# Minibinder variants against a DUF952 domain-containing protein

The target was a DUF952 domain-containing protein from Acidimicrobiia.

Target sequence: MPGNLYHAAIPEEWERARIAGSYTVSTRERSLDDEGFIHCSYHHQVEQVANNFYADLPDLMLLEIDPTQLNVAVLDENLDGGDERFPHVYGPVPLHAIVAASPWIRSPDGRYVLDAGD

Starting binder sequence: SQVEYNRSRLAKLVAKANSTDDPELKAFAAKMEKEITPVIDEFEKKLNEAGGEYTEEVQDLLDKIARLQRKLHKRIKAWFARQ

Predicted structure:
């Protein structure tokens, strides 16, 4: 794996995962059981995913996942017919593999931007 | 554990197929269960022999399980999409 994986999580679902001990949400309203995998992103992809699927939400949790701590299958796949491959995590993500969980606030112009600035 | 997760996942997919009245889907699920179960068994065996370490061989078996479970799940999803 060339680096960590990223996942835009709904804050309530992240809170449930902290209590449960693992994270099992694939995309908005679709669980690991529903999809068979958790949809993740490489760093350069996560901003577009947030804006494509979560632009109506005022905030998210940006999860950073260390794939070396996962012990699940991570397959780099293009299952939706688009131009890009995405990392798909075929199992629950344990909390110890989530190396950062950062609030990610939508900017006033309605877009998510990774550059936190100051 | 990943062994428990994958056994439970397979059982859930097979039960989903068996909940339908479609004999072809049920037969496909039974065939896939016969194919996937020994791979999960080998994964468990090799993981235990490696002391819980995810060696390349252990990881390859886990990846194979994921691809096979996806094949079963895809067939089930396609069936429900046509209903």

All structures and binding changes described here were computed predictions, not experimental observations.

1. In the L13K variant, the predicted interaction with the target was greatly weakened. Leu13, in binder helix 1, had made no steady target contact, and the lysine variant could not be placed reliably, so the contacts did not explain the loss. The starting design remained the parent sequence.

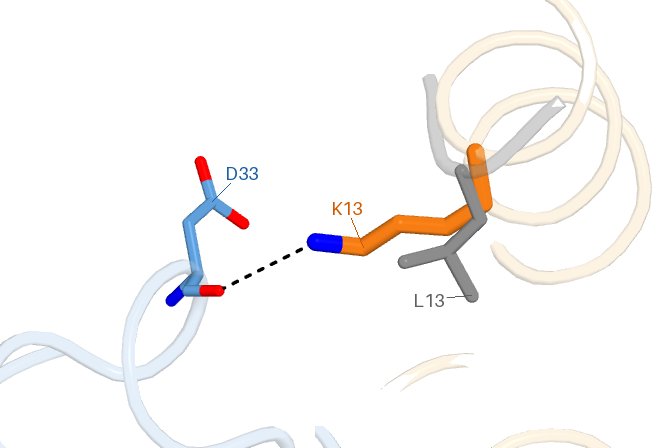
L13K near target Asp33, with the old side chain in gray, the new one in orange and the target residue in blue. Here and below, any dashes link polar atoms that lie close in one sampled model; the discussion ignores those that don't recur across predictions.

2. The Q59F replacement boosted predicted affinity for the target. In binder helix 3, Gln59 had hydrogen-bonded to the backbone of target Val72, whereas phenylalanine lay against target Leu75. The pose shifted, and binder Gln2 gained hydrogen bonds to the backbone of target Asn71, Ala73 and Tyr90. These gains may have outweighed the losses, which included the salt bridge from binder Lys12 to target Asp33. Q59F was carried forward.

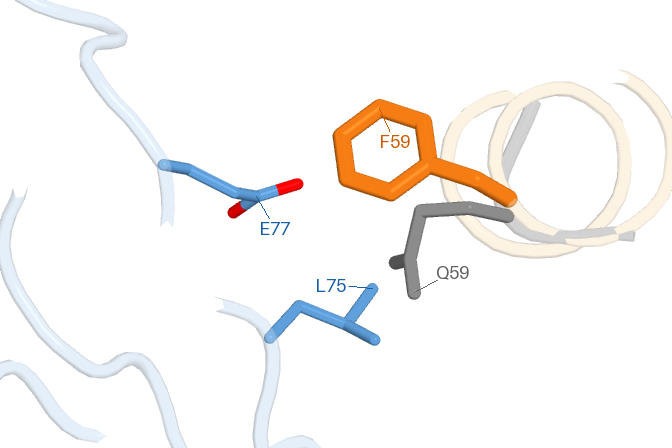
Q59F beside target Leu75 and Glu77, with the old binder laid onto the new pose.

3. In predicted binding, the Y5W variant was impaired. Tyr5 in binder helix 1 had rested on target Val72, Gly91 and Pro92. Tryptophan also reached target Leu32 and Tyr90, but binder Arg70 lost its packing against target Asp34 and Glu35. The larger ring may have disturbed the fit elsewhere, and Tyr5 was retained.

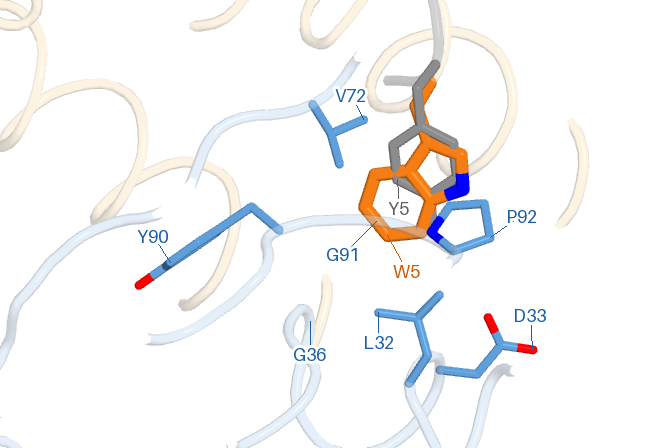
Y5W among target Leu32, Val72, Tyr90, Gly91 and Pro92.

4. F59A, when placed in the parent sequence, seemed highly unfavorable to modelled binding. Binder Phe59 had covered target Leu75, and with alanine no dependable pose emerged. A methyl group was probably too short to reach that leucine. The replacement was discarded.

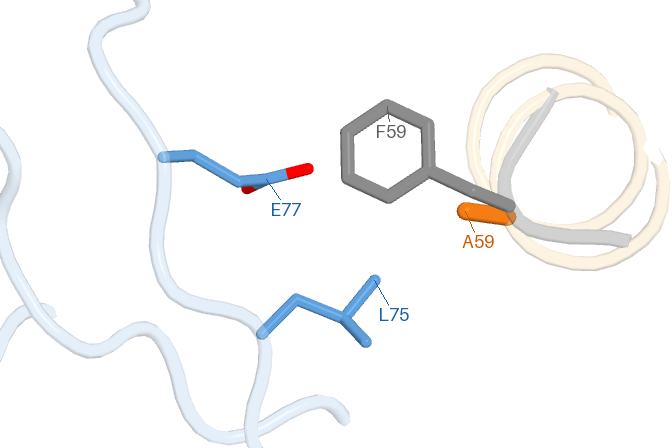
F59A near target Leu75 and Glu77, with the variant laid onto the earlier design's pose.

5. The next replacement was Y5N. Relative to the parent sequence, predicted affinity was sharply lowered, and the binder's placement became uncertain. A small polar amide presumably could not stand in for the ring on target Val72, Gly91 and Pro92. Tyrosine stayed, having outperformed both a larger and a smaller residue.

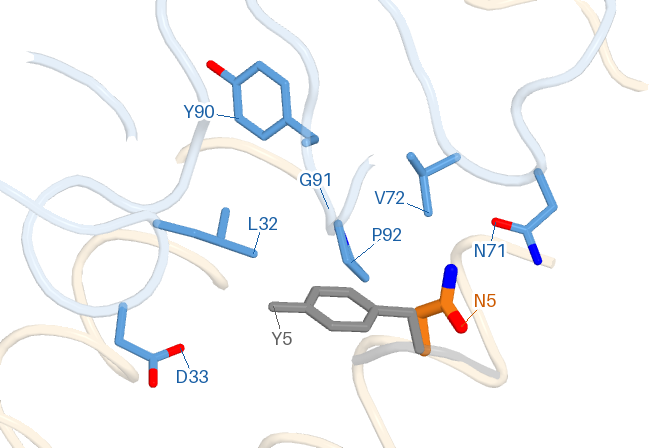
Y5N near target Val72, Gly91 and Pro92, with the variant laid onto the earlier design's pose.

6. In the variant combining L13K and D63R, the predicted interaction was strengthened. Asp63 in binder helix 3 had hydrogen-bonded to target Tyr90 but sat near the like charge of target Glu77. Arginine formed a salt bridge with that glutamate and packed against it and target Leu75. Binder Lys13 gained a salt bridge to target Asp33. Elsewhere, binder Arg70 reached target Gly36, and binder Tyr54 left target Leu75. Better charge matching plausibly helped, although L13K alone had fared badly in the starting design and D63R was not tested separately. Both were carried forward.

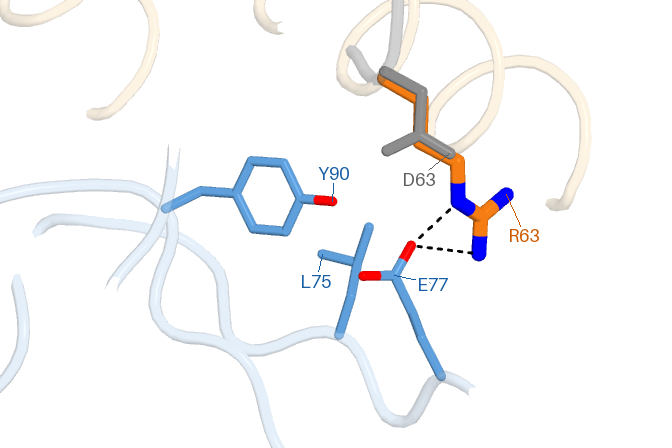
D63R with target Leu75, Glu77 and Tyr90.

7. The R70Y replacement severely compromised predicted affinity. Arg70 in binder helix 3 had stretched along target Asp34, Glu35 and Gly36, hydrogen-bonding to the Glu35 backbone. Tyrosine touched only Asp34, and binder Arg9 lost its packing on target Asp33. This acidic stretch probably suited a flexible cation better than a neutral ring, and Arg70 was kept.

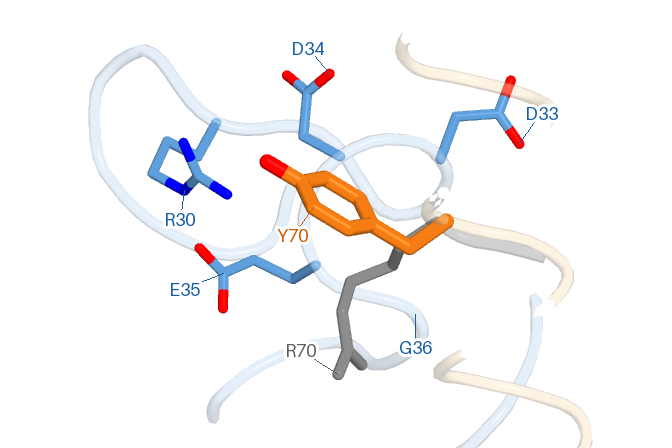
R70Y with target Arg30, Asp33, Asp34, Glu35 and Gly36.

8. In computed binding, the R9Q variant was essentially unchanged. Arg9 in binder helix 1 had engaged target Asp33 through packing, a salt bridge and a hydrogen bond to its backbone, while glutamine only grazed it. Binder Arg70 moved its hydrogen bond from the backbone of target Glu35 to that of Asp34 and approached the like charge of target Arg30. The Arg9 contacts appeared dispensable, but the replacement was not adopted.

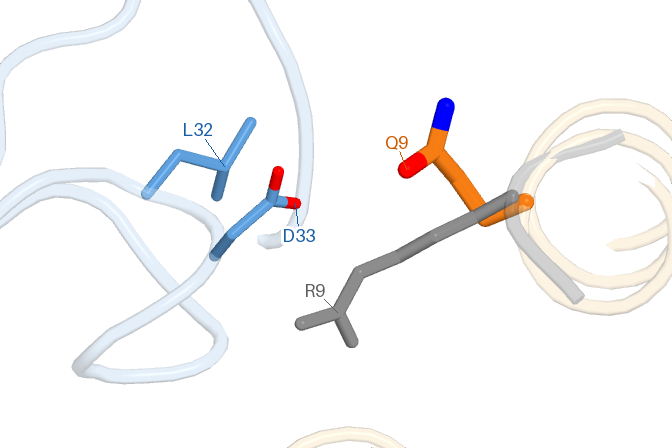
R9Q beside target Leu32 and Asp33.

9. R9G, when placed in the parent sequence, seemed inconsequential for predicted binding. Glycine gave up all of the arginine's steady contacts with target Asp33. Binder Lys13 also paired with that aspartate, which may have made a second cation redundant. The parent sequence stood.

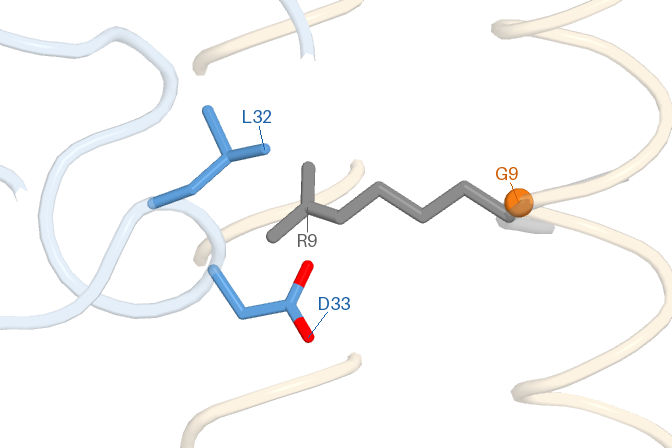
R9G beside target Leu32 and Asp33.

10. S1E and L62A were tried together. Relative to the parent sequence, predicted affinity was greatly lowered, and no reliable pose was found. Ser1, at the binder's N terminus, had only brushed target Asn71, whereas Leu62 in helix 3 had nestled against target Leu75 and Tyr90. Lost hydrophobic packing was a plausible cause, but its effect could not be separated from that of the added negative charge. Neither replacement was kept.

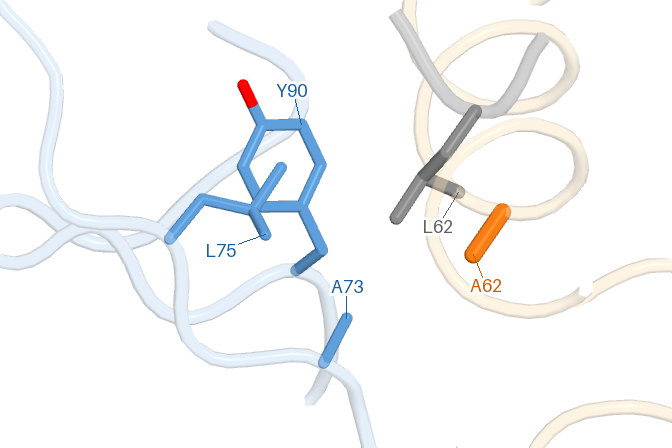
L62A with target Ala73, Leu75 and Tyr90.

11. In the A66S variant, the predicted interaction was preserved. Alanine and serine at this position in binder helix 3 both sat against target Tyr90, suggesting that a hydroxyl fitted there without adding much. Ala66 remained.

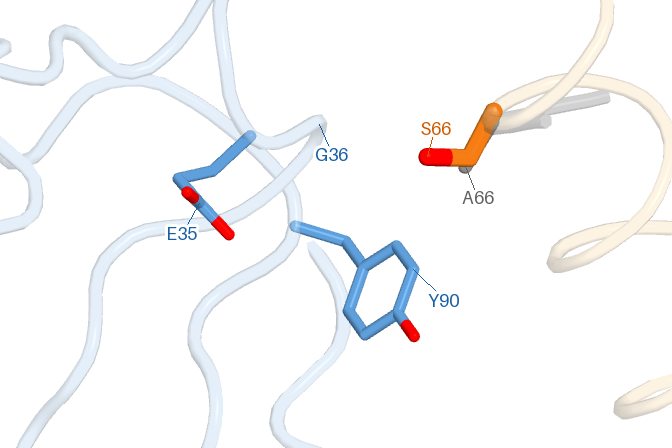
A66S with target Glu35, Gly36 and Tyr90.

12. The Q2L replacement badly compromised predicted affinity. Gln2, at the start of binder helix 1, had packed against target Val72, shared a main-chain hydrogen bond with target Asn71 and hydrogen-bonded to the backbone of target Ala73 and Tyr90. Leucine lacked the side-chain amide for those last bonds, which may explain why the variant had no well-defined pose. Gln2 was retained.

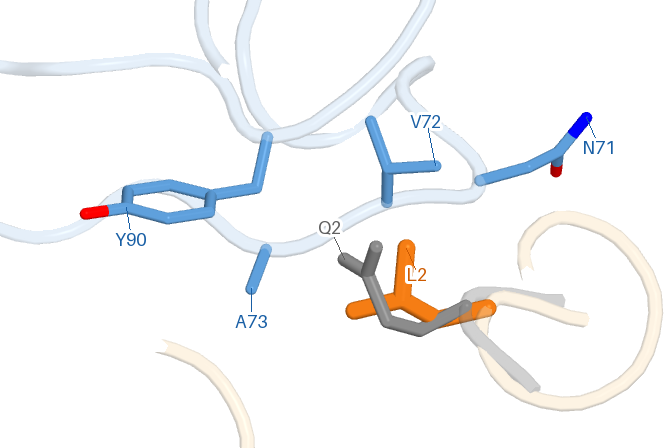
Q2L near target Asn71, Val72, Ala73 and Tyr90, with the variant laid onto the earlier design's pose.

13. In predicted binding, the F59Q variant was improved. The restored binder glutamine lay against target Leu75, as phenylalanine had, without recovering its original hydrogen bond to target Val72. The contacts did not explain the gain. Since the opposite replacement had helped in variant 2, the preference probably depended on context, which now included binder Lys13 and Arg63. This variant became the parent sequence.

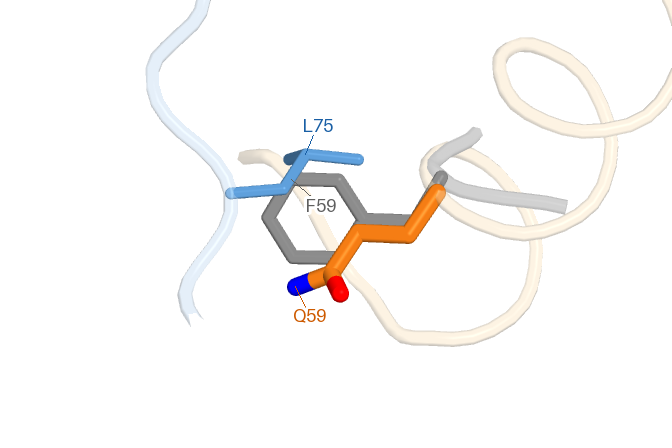
F59Q beside target Leu75.

14. K77E, when placed in the new parent sequence, seemed to matter little for modelled binding. Lys77 in binder helix 3 had formed a salt bridge with target Asp34, and glutamate made no lasting contact. Tolerance of a charge reversal suggested that the bridge contributed little. K77E was not carried forward.

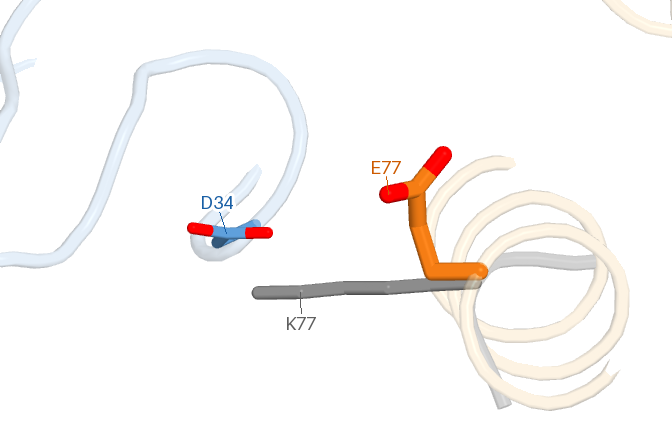
K77E beside target Asp34.

15. R9S was next combined with A11D. Relative to the parent sequence, predicted affinity was neither clearly raised nor lowered. Binder Ser9 kept only a glancing contact with target Asp33, and position 11, also in helix 1, had no steady target contact as either alanine or aspartate. Neither replacement was adopted.

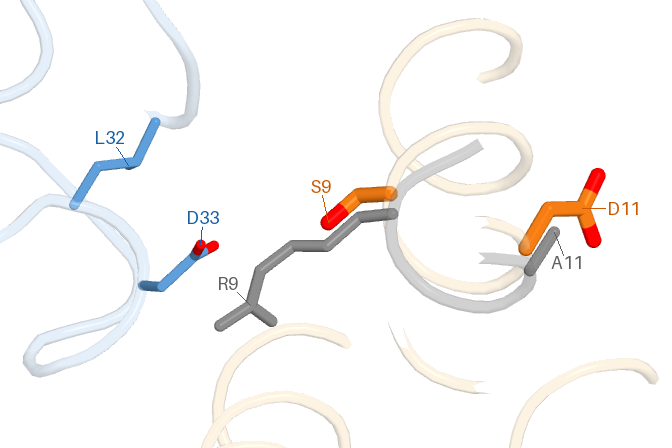
R9S and A11D with target Leu32 and Asp33.

16. In the variant with R9S alone, the predicted interaction was preserved. The arginine's contacts with target Asp33 disappeared, while binder Ala66 gained packing against target Gly36. As with glutamine and glycine, the result implied that little depended on this side chain. The parent sequence was kept.

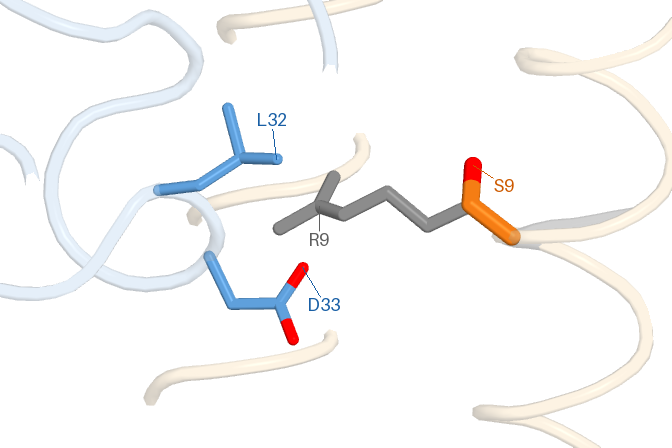
R9S beside target Leu32 and Asp33.

17. The K77L replacement spared predicted affinity. Leucine could not form the lysine's salt bridge and scarcely reached target Asp34, and binder His73 stopped packing against that aspartate. The bridge again looked optional, although Lys77 stayed in the parent sequence.

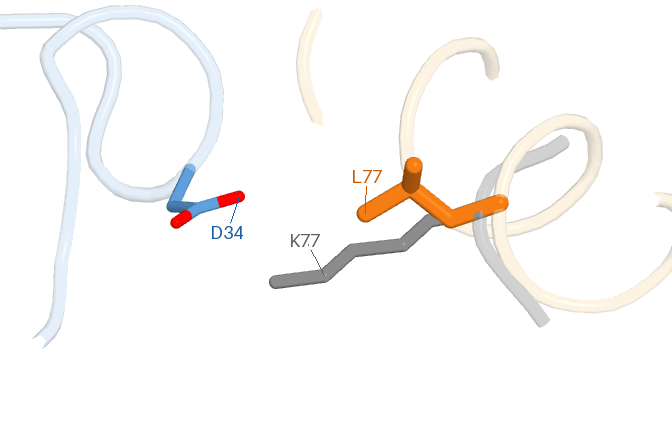
K77L beside target Asp34.

18. In computed binding, the variant with L62M and R63K was impaired. Binder Met62 still lay against target Leu75 and Tyr90, and binder Lys63 kept the packing and salt bridge with target Glu77. Only the packing of binder His73 on target Asp34 was lost, which variant 17 had tolerated, so the contacts did not account for the decline. Side-chain shape may have mattered at either position, and both replacements were discarded.

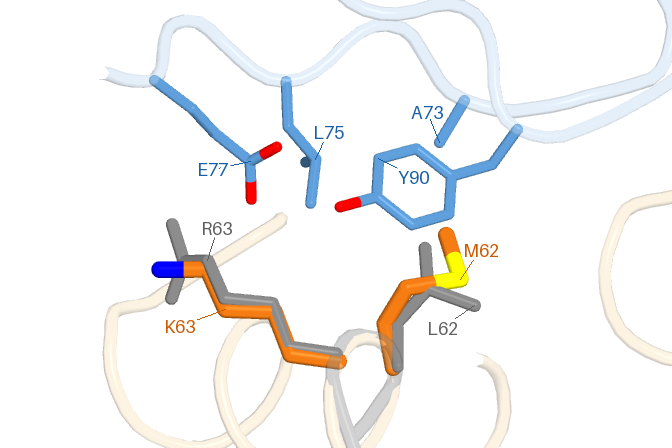
L62M and R63K with target Ala73, Leu75, Glu77 and Tyr90.

The best design overall was variant 13, which was predicted to bind far better than the starting design and had a confidently modelled interface. Because position 59 had returned to glutamine, it differed from the start only by L13K and D63R.

Final binder sequence: SQVEYNRSRLAKKVAKANSTDDPELKAFAAKMEKEITPVIDEFEKKLNEAGGEYTEEVQDLLRKIARLQRKLHKRIKAWFARQ

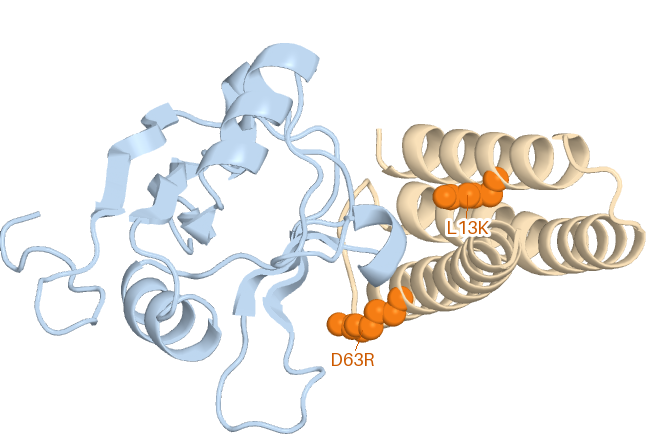
The final complex, with the target in pale blue, the binder in pale orange and the side chains that differ from the start as orange spheres.

The predictions favored a binder that combined hydrogen bonds to the target's backbone, close packing and well-placed positive charge. In binder helix 1, they favored the Gln2 amide against the backbone of target Ala73 and Tyr90, and a tyrosine-sized ring at position 5 over target Val72, Gly91 and Pro92. In helix 3, they favored Arg70 along target Asp34 to Gly36 and accepted a small alanine or serine at position 66. Binder Leu62 on target Leu75 and Tyr90 also appeared important, although it was only replaced alongside other residues. Binder Lys13 and Arg63 were favored as a pair, facing target Asp33 and Glu77, and position 59 did best with glutamine or phenylalanine on target Leu75, depending on context.

The salt bridges from binder positions 9 and 77 could each be removed at little predicted cost. The predictions argued against leucine at binder position 2, tryptophan or asparagine at 5, alanine at 59 and tyrosine at 70, as well as L13K alone in the starting design, S1E with L62A, and even the conservative pairing of L62M with R63K.